# Tuning a minibinder against a bacterial YdhG-like protein

The starting design is an 84-residue minibinder that rests its second and third helices against a bacterial YdhG-like domain-containing protein.

Starting binder: MSFKEEFLKYVLENGKEILKKYGNKKPDVVKIALEIFLDRGELSKKYSFLAKIKSKPFFASKENIESLKKKLLEAVEIVDEVMN

Target: MSKSQNPSKSDQTTEGFTDAERAAMRERARELKATRRGSRMDKTDGESTVLKKIAEMQEPDRSMAERLHAIIKASAPTLSPKTWYGMPAYANQEGKVVCFFQAAQKFGTRYATLGFTDAAKLDEEAMWPVAFALKELGPVEESRISALVKRAASTV

Co-folded model of the target and the binder:
């Protein structure tokens, strides 16, 4: 093969974005374009869009994302599902993403991530969680996530 | 100087070519690309490519300035592709 057939991402940050980064940027641009075009975007079923993205994931990411979706719906029903850079995300009533799920395979990482943004109400005195690496979800992890998501989504 | 102020200074000093090519005819493309670059609080903590852009040492070296210029142009081209 005389040309680079495999655009694997080494330490070359000066060469531009990786394929995963470019795909995420396209997703974000589509999301923003759709928001600007349609006043009905607020009425579009963001959950069906999120579920479509989850269904495209490989295992174990897909199963974890499905479980997280159910947990977040149950624990923080005031959050609205939407996609964010092509990831499942959950936004408050102001439309700000509070938490999101970053799949390991899509982004080429060793683990998936459950992340919380600055809109999450998790602040404590000196330190608080902003992300967790996820490799699997058992009852202990699900219980911890439920409690965190309830706090993150709280209005007070 | 904050990261937002450093980034806006970079865009004003080095983005004139992008603004000339896209700014009058495709302002939505430029706005969306800049929004993605300024989406610092939520993803920079968790998203590797934004972390690379937002590092303060990133603006300190000539190589990193050229890398940021290339990435900004690539972002604008990607957004332009989607918007068309």
């Amino acid at each position: 093969m005389s040309k680079s057939q495999n655009p694997s991402k080494s330490d070359q940050t000066t060469e531009g974005f990786t394929d995963a980064e470019r795909a995420a940027m396209r997703e974000r641009a589509r999301e923003l374009k759709a928001t600007r075009r349609g006043s009905r975007m607020d009425k579009t079923d963001g959950e069906s869009t999120v579920l479509k993205k989850i269904a495209e994931m490989q295992e174990p990411d897909r199963s974890m994302a499905e479980r997280l979706h159910a947990i977040i719906k149950a624990s923080a029903p005031t959050l609205s599902p939407k996609t964010w850079y092509g990831m499942p995300a959950y936004a408050n009533q102001e439309g700000k993403v509070v938490c999101f799920f970053q799949a390991a395979q899509k982004f080429g990482t060793r683990y998936a991530t459950l992340g919380f943004t600055d809109a999450a109400k998790l602040d404590e005195e000196a330190m608080w969680p902003v992300a967790f690496a996820l490799k699997e979800l058992g009852p202990v992890e699900e219980s911890r996530i439920s409690a965190l998501v309830k706090r993150a989504a709280s209005t007070v | 100087m904050s990261f937002k102020e450093e980034f806006l200074k970079y865009v004003l000093e080095n983005g004139k070519e992008i603004l000339k090519k896209y700014g009058n005819k495709k302002p939505d493309v430029v706005k969306i690309a800049l929004e993605i670059f300024l989406d610092r609080g939520e993803l920079s903590k968790k998203y590797s490519f934004l972390a690379k852009i937002k590092s303060k040492p990133f603006f300190a070296s000539k190589e990193n300035i050229e890398s940021l210029k290339k990435k900004l142009l690539e972002a604008v081209e990607i957004v332009d592709e989607v918007m068309n």

On binder helix 2, I36, D39 and L43 gather around target Y85. On helix 3, K71 and E74 meet target F17, while I78 and V82 lie along an arginine-rich target helix. All structures and outcomes here are computed rather than measured, so changes in binding reflect how a prediction rates each variant's interface.

## 1. R40F

Q: What does R40F, on helix 2, do to the starting design?

A: It ranks far better and becomes the baseline. The arginine has no stable partner, whereas phenylalanine nestles among target F17, M25 and Y85, probably burying a hydrophobic patch.

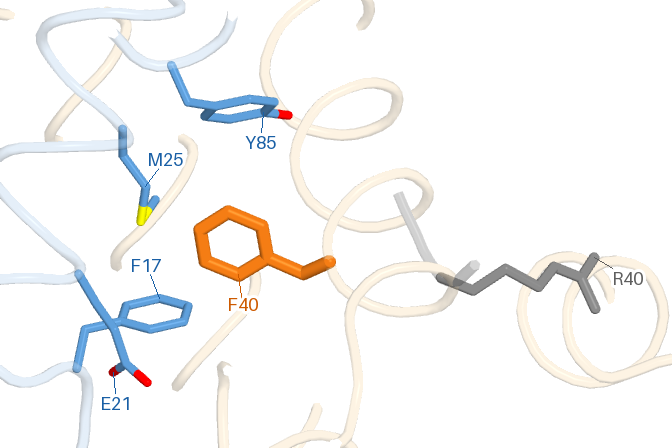
R40F, with the old binder laid onto the new pose: old side chain gray, new one orange, and target F17, E21, M25 and Y85 blue. Only one of the repeated predictions is pictured each time, with dashes for its possible hydrogen bonds; the text follows the consensus of the predictions, so the two can differ.

## 2. S67D

Q: How does S67D, on helix 3, fare?

A: It outperforms the baseline in silico and is kept. Serine's hydrogen bond to the backbone of target T14 gives way to a glancing contact, which does not explain the gain. The pose also shifts, pairing binder E35 with target R28 and bringing binder E35 and I36 against target L32, which may contribute.

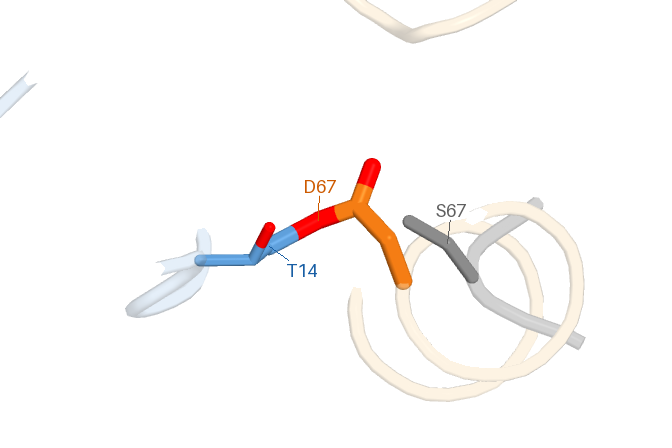
S67D beside target T14.

## 3. F40Y

Q: What follows when F40Y adds a hydroxyl to the ring?

A: The variant ranks worse. Phenylalanine touches target F17, E21, M25 and Y85, but tyrosine retains only F17. The polar hydroxyl probably fits this largely nonpolar site poorly.

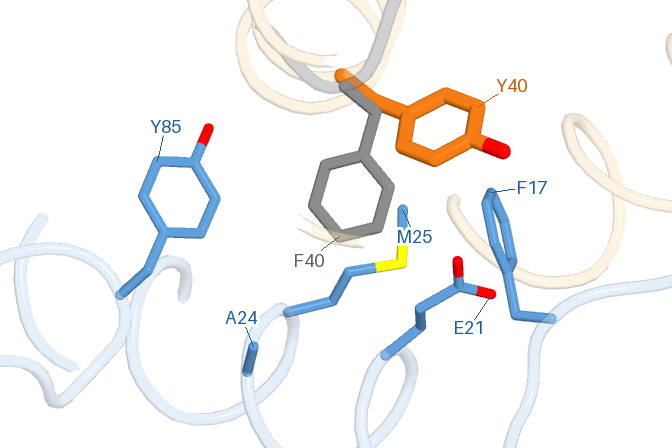
F40Y among target F17, E21, A24, M25 and Y85.

## 4. F37H/E63D

Q: How does F37H/E63D, spanning helices 2 and 3, compare?

A: It is strongly disfavored by the calculation. The more polar histidine loses phenylalanine's contact with target F17, while binder position 63 has no lasting contact either way. Lost packing is a plausible cause, but the mutations are not tested separately.

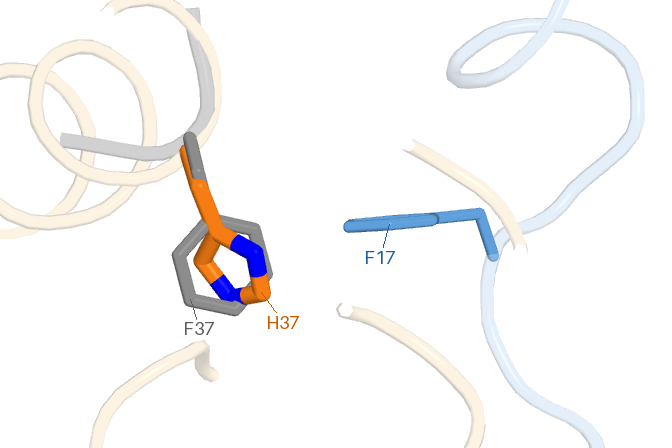
F37H near target F17.

## 5. F49L/M83F

Q: What happens with F49L/M83F, in the binder's loop and at the end of helix 3?

A: The pair is predicted to be harmless but no better, so the baseline stays. Leucine keeps target Q102 and trades Y85, M87 and F107 for F100. Binder F83 adds target A29, L32 and R36 to methionine's contact with K33. The mutations could each be neutral or could cancel out.

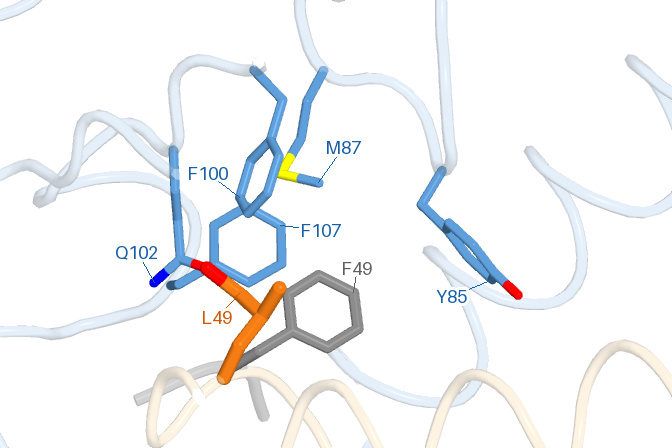
F49L with target Y85, M87, F100, Q102 and F107.

## 6. I36R

Q: What is the effect of I36R on helix 2?

A: It is expected to hurt badly. Isoleucine sits against target M25, R28, A29 and L32, and with arginine the binder cannot be placed reliably. A long, positive side chain likely conflicts with this hydrophobic, arginine-flanked surface.

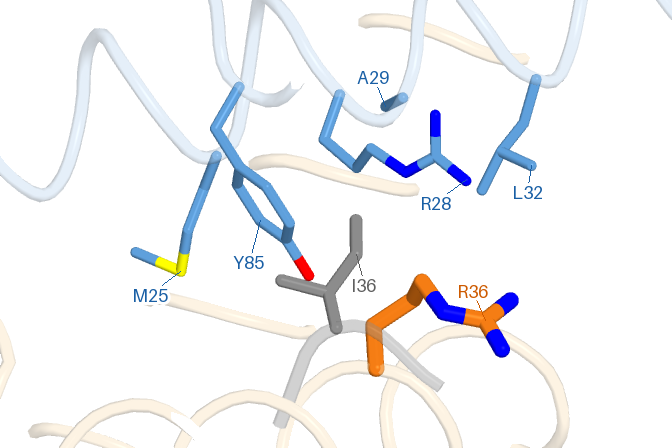
I36R with target M25, R28, A29, L32 and Y85.

## 7. F40K/F49N

Q: How does replacing two aromatic rings through F40K/F49N turn out?

A: The variant ranks far worse. Lysine only grazes target F17 and E21, and asparagine loses target Y85, M87, Q102 and F107. The pose shifts, and binder K46 and Y47 lose contacts too. Both mutations remove hydrophobic packing, so either could be responsible.

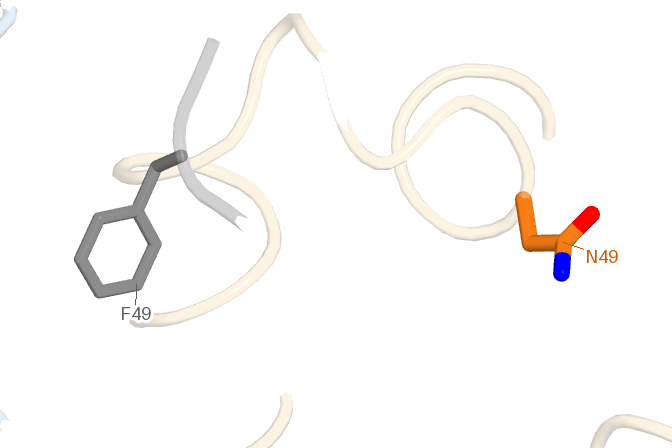
F49N, with the old binder laid onto the new pose and no target residue close enough to draw.

## 8. E63G

Q: What does E63G do on helix 3?

A: It underperforms in silico. Neither residue steadily touches the target, so direct contacts offer no explanation. Glycine may destabilize the helix, and elsewhere binder E35 and I36 let go of target L32.

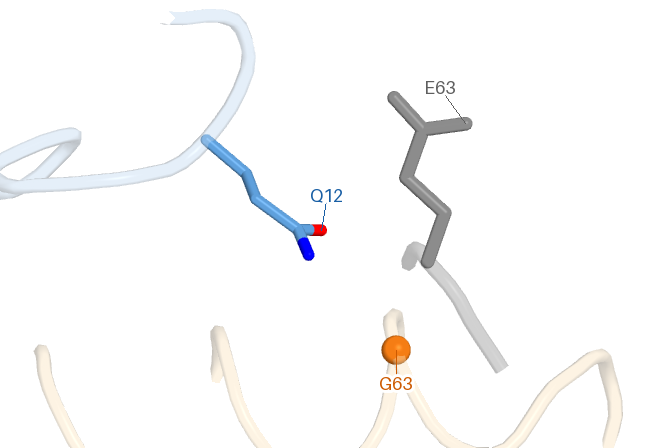
E63G with target Q12.

## 9. Y47F/S48P

Q: Where does the loop variant Y47F/S48P rank?

A: It ranks far worse than the baseline. Phenylalanine still meets target F100, but lacks the hydroxyl for tyrosine's hydrogen bond to the backbone of target F116. Proline loses serine's faint contacts with target Q102 and T109 and may distort the loop. Their shares of the loss cannot be separated.

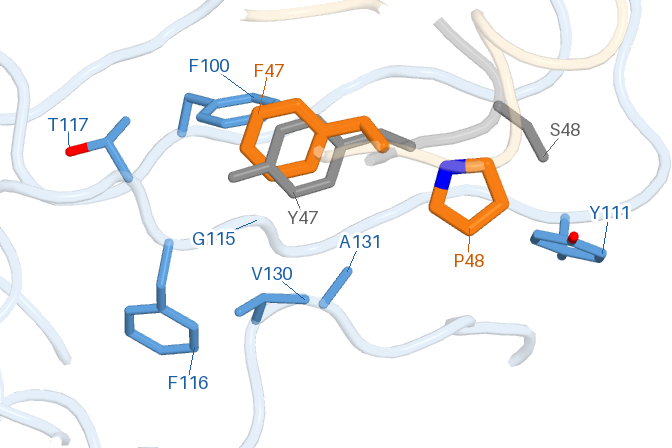
Y47F/S48P with target residues including F100, F116 and A131.

## 10. F49Y

Q: How does the loop mutation F49Y fare?

A: It is predicted to be harmful. Tyrosine keeps target M87 and F107 but loses Y85 and Q102, suggesting that the added hydroxyl unseats the ring.

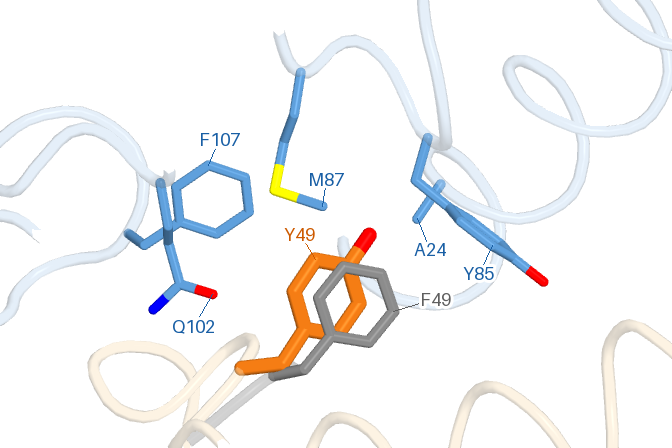
F49Y among target A24, Y85, M87, Q102 and F107.

## 11. D67R

Q: What comes of reversing a helix 3 charge with D67R?

A: The calculation strongly disfavors it. Both residues merely brush target T14, so local contacts do not account for the drop. Since aspartate outranks both serine and arginine here, negative charge may complement the target's basic helix from a distance.

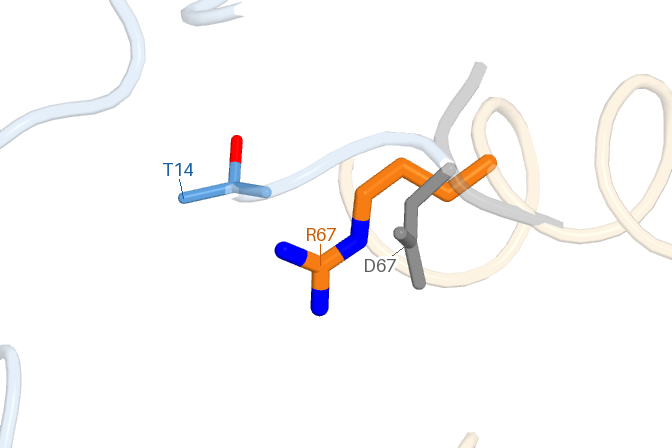
D67R beside target T14.

## 12. L43P/L50K

Q: What does L43P/L50K do in helix 2 and the following loop?

A: It is predicted to be very harmful, and no trustworthy pose emerges. In the baseline, binder L43 leans on target W84 and binder L50 skims target E21. Proline may break the helix, although the lysine could also contribute.

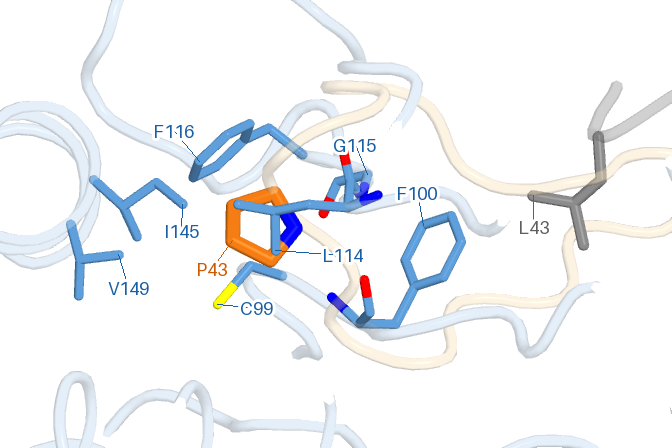
L43P, with the variant laid onto the earlier pose, near target residues including C99, F100 and F116.

## 13. D39E/A75V

Q: What results from enlarging side chains on helices 2 and 3 with D39E/A75V?

A: The pair is favored by the calculation and joins the baseline. Glutamate preserves aspartate's packing and hydrogen bond with target Y85, while reaching target W84 and forming a salt bridge with R28, which binder E35 gives up. Valine adds target F17 to alanine's contact with M25. Either the longer acid or the extra hydrophobic bulk could supply the gain.

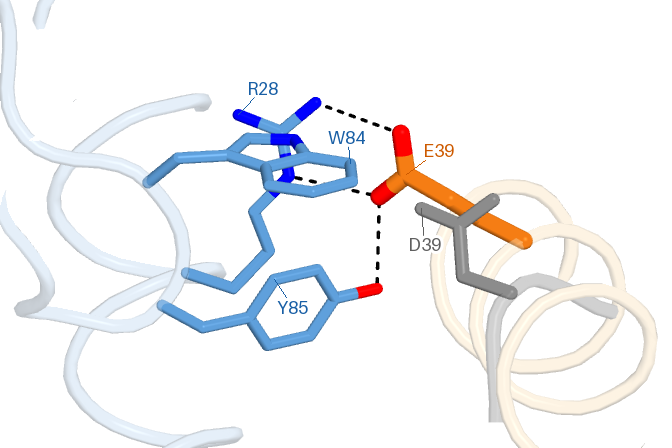
D39E with target R28, W84 and Y85.

## 14. L43I/M83E

Q: How does L43I/M83E compare with this baseline?

A: It underperforms in silico. Isoleucine keeps leucine's contacts with target W84 and Y85, while glutamate exchanges methionine's packing against target K33 for a salt bridge with R36. This pair alone cannot show which mutation matters.

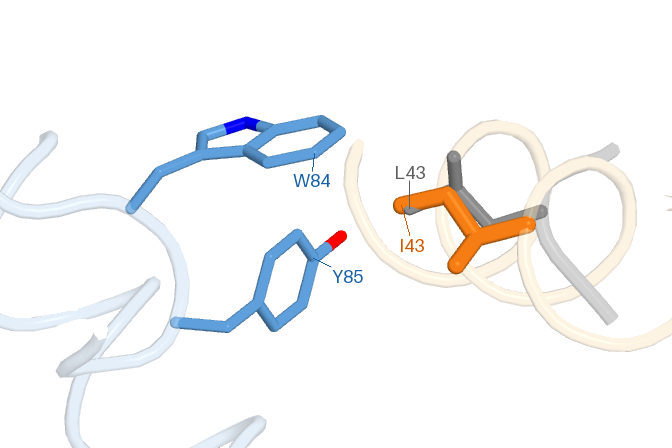
L43I against target W84 and Y85.

## 15. E39R

Q: What does the charge swap E39R do on helix 2?

A: It is expected to hurt greatly. The salt bridge to target R28, packing against W84 and hydrogen bond to Y85 all disappear, leaving a light touch on Y85. Repulsion between the two arginines is a likely cause.

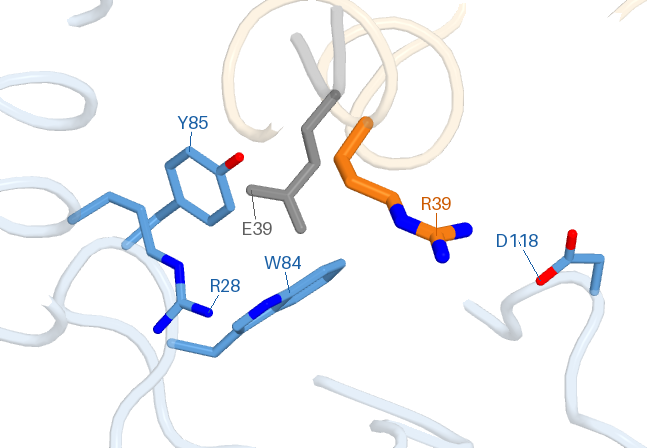
E39R with target R28, W84, Y85 and D118.

## 16. M83E

Q: How does M83E fare alone?

A: It ranks worse, even without L43I. Glutamate again pairs with target R36 instead of lying against K33, and binder I32 and E35 lose target L32. The salt bridge apparently does not repay the loss of methionine's packing.

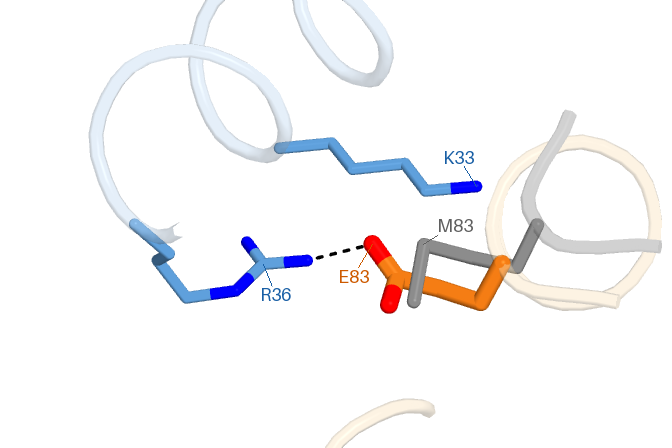
M83E with target K33 and R36.

## 17. P27E/M83E

Q: What happens with P27E/M83E, which adds an acid to each contacting helix?

A: The calculation disfavors it. Binder position 27 has no steady partner before or after, and E83 only skims target K33 and R37. Losing methionine may again be the cost, though the effect of P27E is not isolated.

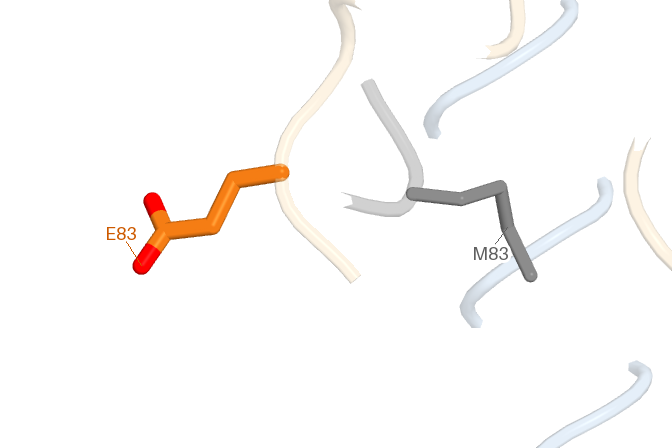
M83E, with the old binder laid onto the new pose and no target residue near enough to show.

## The resulting design

The best design carries D39E/R40F/S67D/A75V. It ranks far better than the start, and its interface is predicted with confidence.

Final binder: MSFKEEFLKYVLENGKEILKKYGNKKPDVVKIALEIFLEFGELSKKYSFLAKIKSKPFFASKENIEDLKKKLLEVVEIVDEVMN

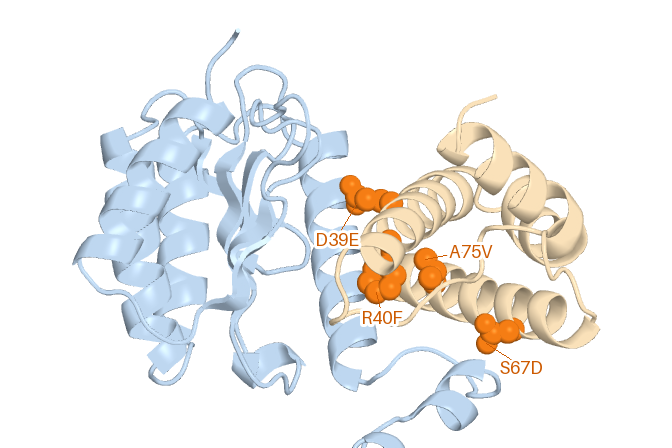
The final complex, with the target pale blue, the binder pale orange and the side chains of D39E/R40F/S67D/A75V as orange spheres.

## What this target wants

The predictions favor a hydrophobic center: phenylalanine at binder position 40 against target F17, M25 and Y85, and isoleucine at binder position 36 against target A29 and L32. Nonpolar binder residues L43, V75, I78, V82 and M83 extend that surface. In the loop, they favor keeping binder Y47, with its hydrogen bond to the target backbone, and a nonpolar side chain at 49.

Around this center, they favor acids at particular binder positions: glutamate at 39, reaching target R28 and Y85, and aspartate at 67, whose role is less clear. Binder D28, K46 and E81 form further salt bridges but are untested.

The calculations argue against arginine at binder positions 36, 39, 40 and 67, tyrosine at 40 and 49, glycine at 63 and glutamate at 83. Proline at 43 or 48 also looks risky, although that evidence comes only from paired mutations.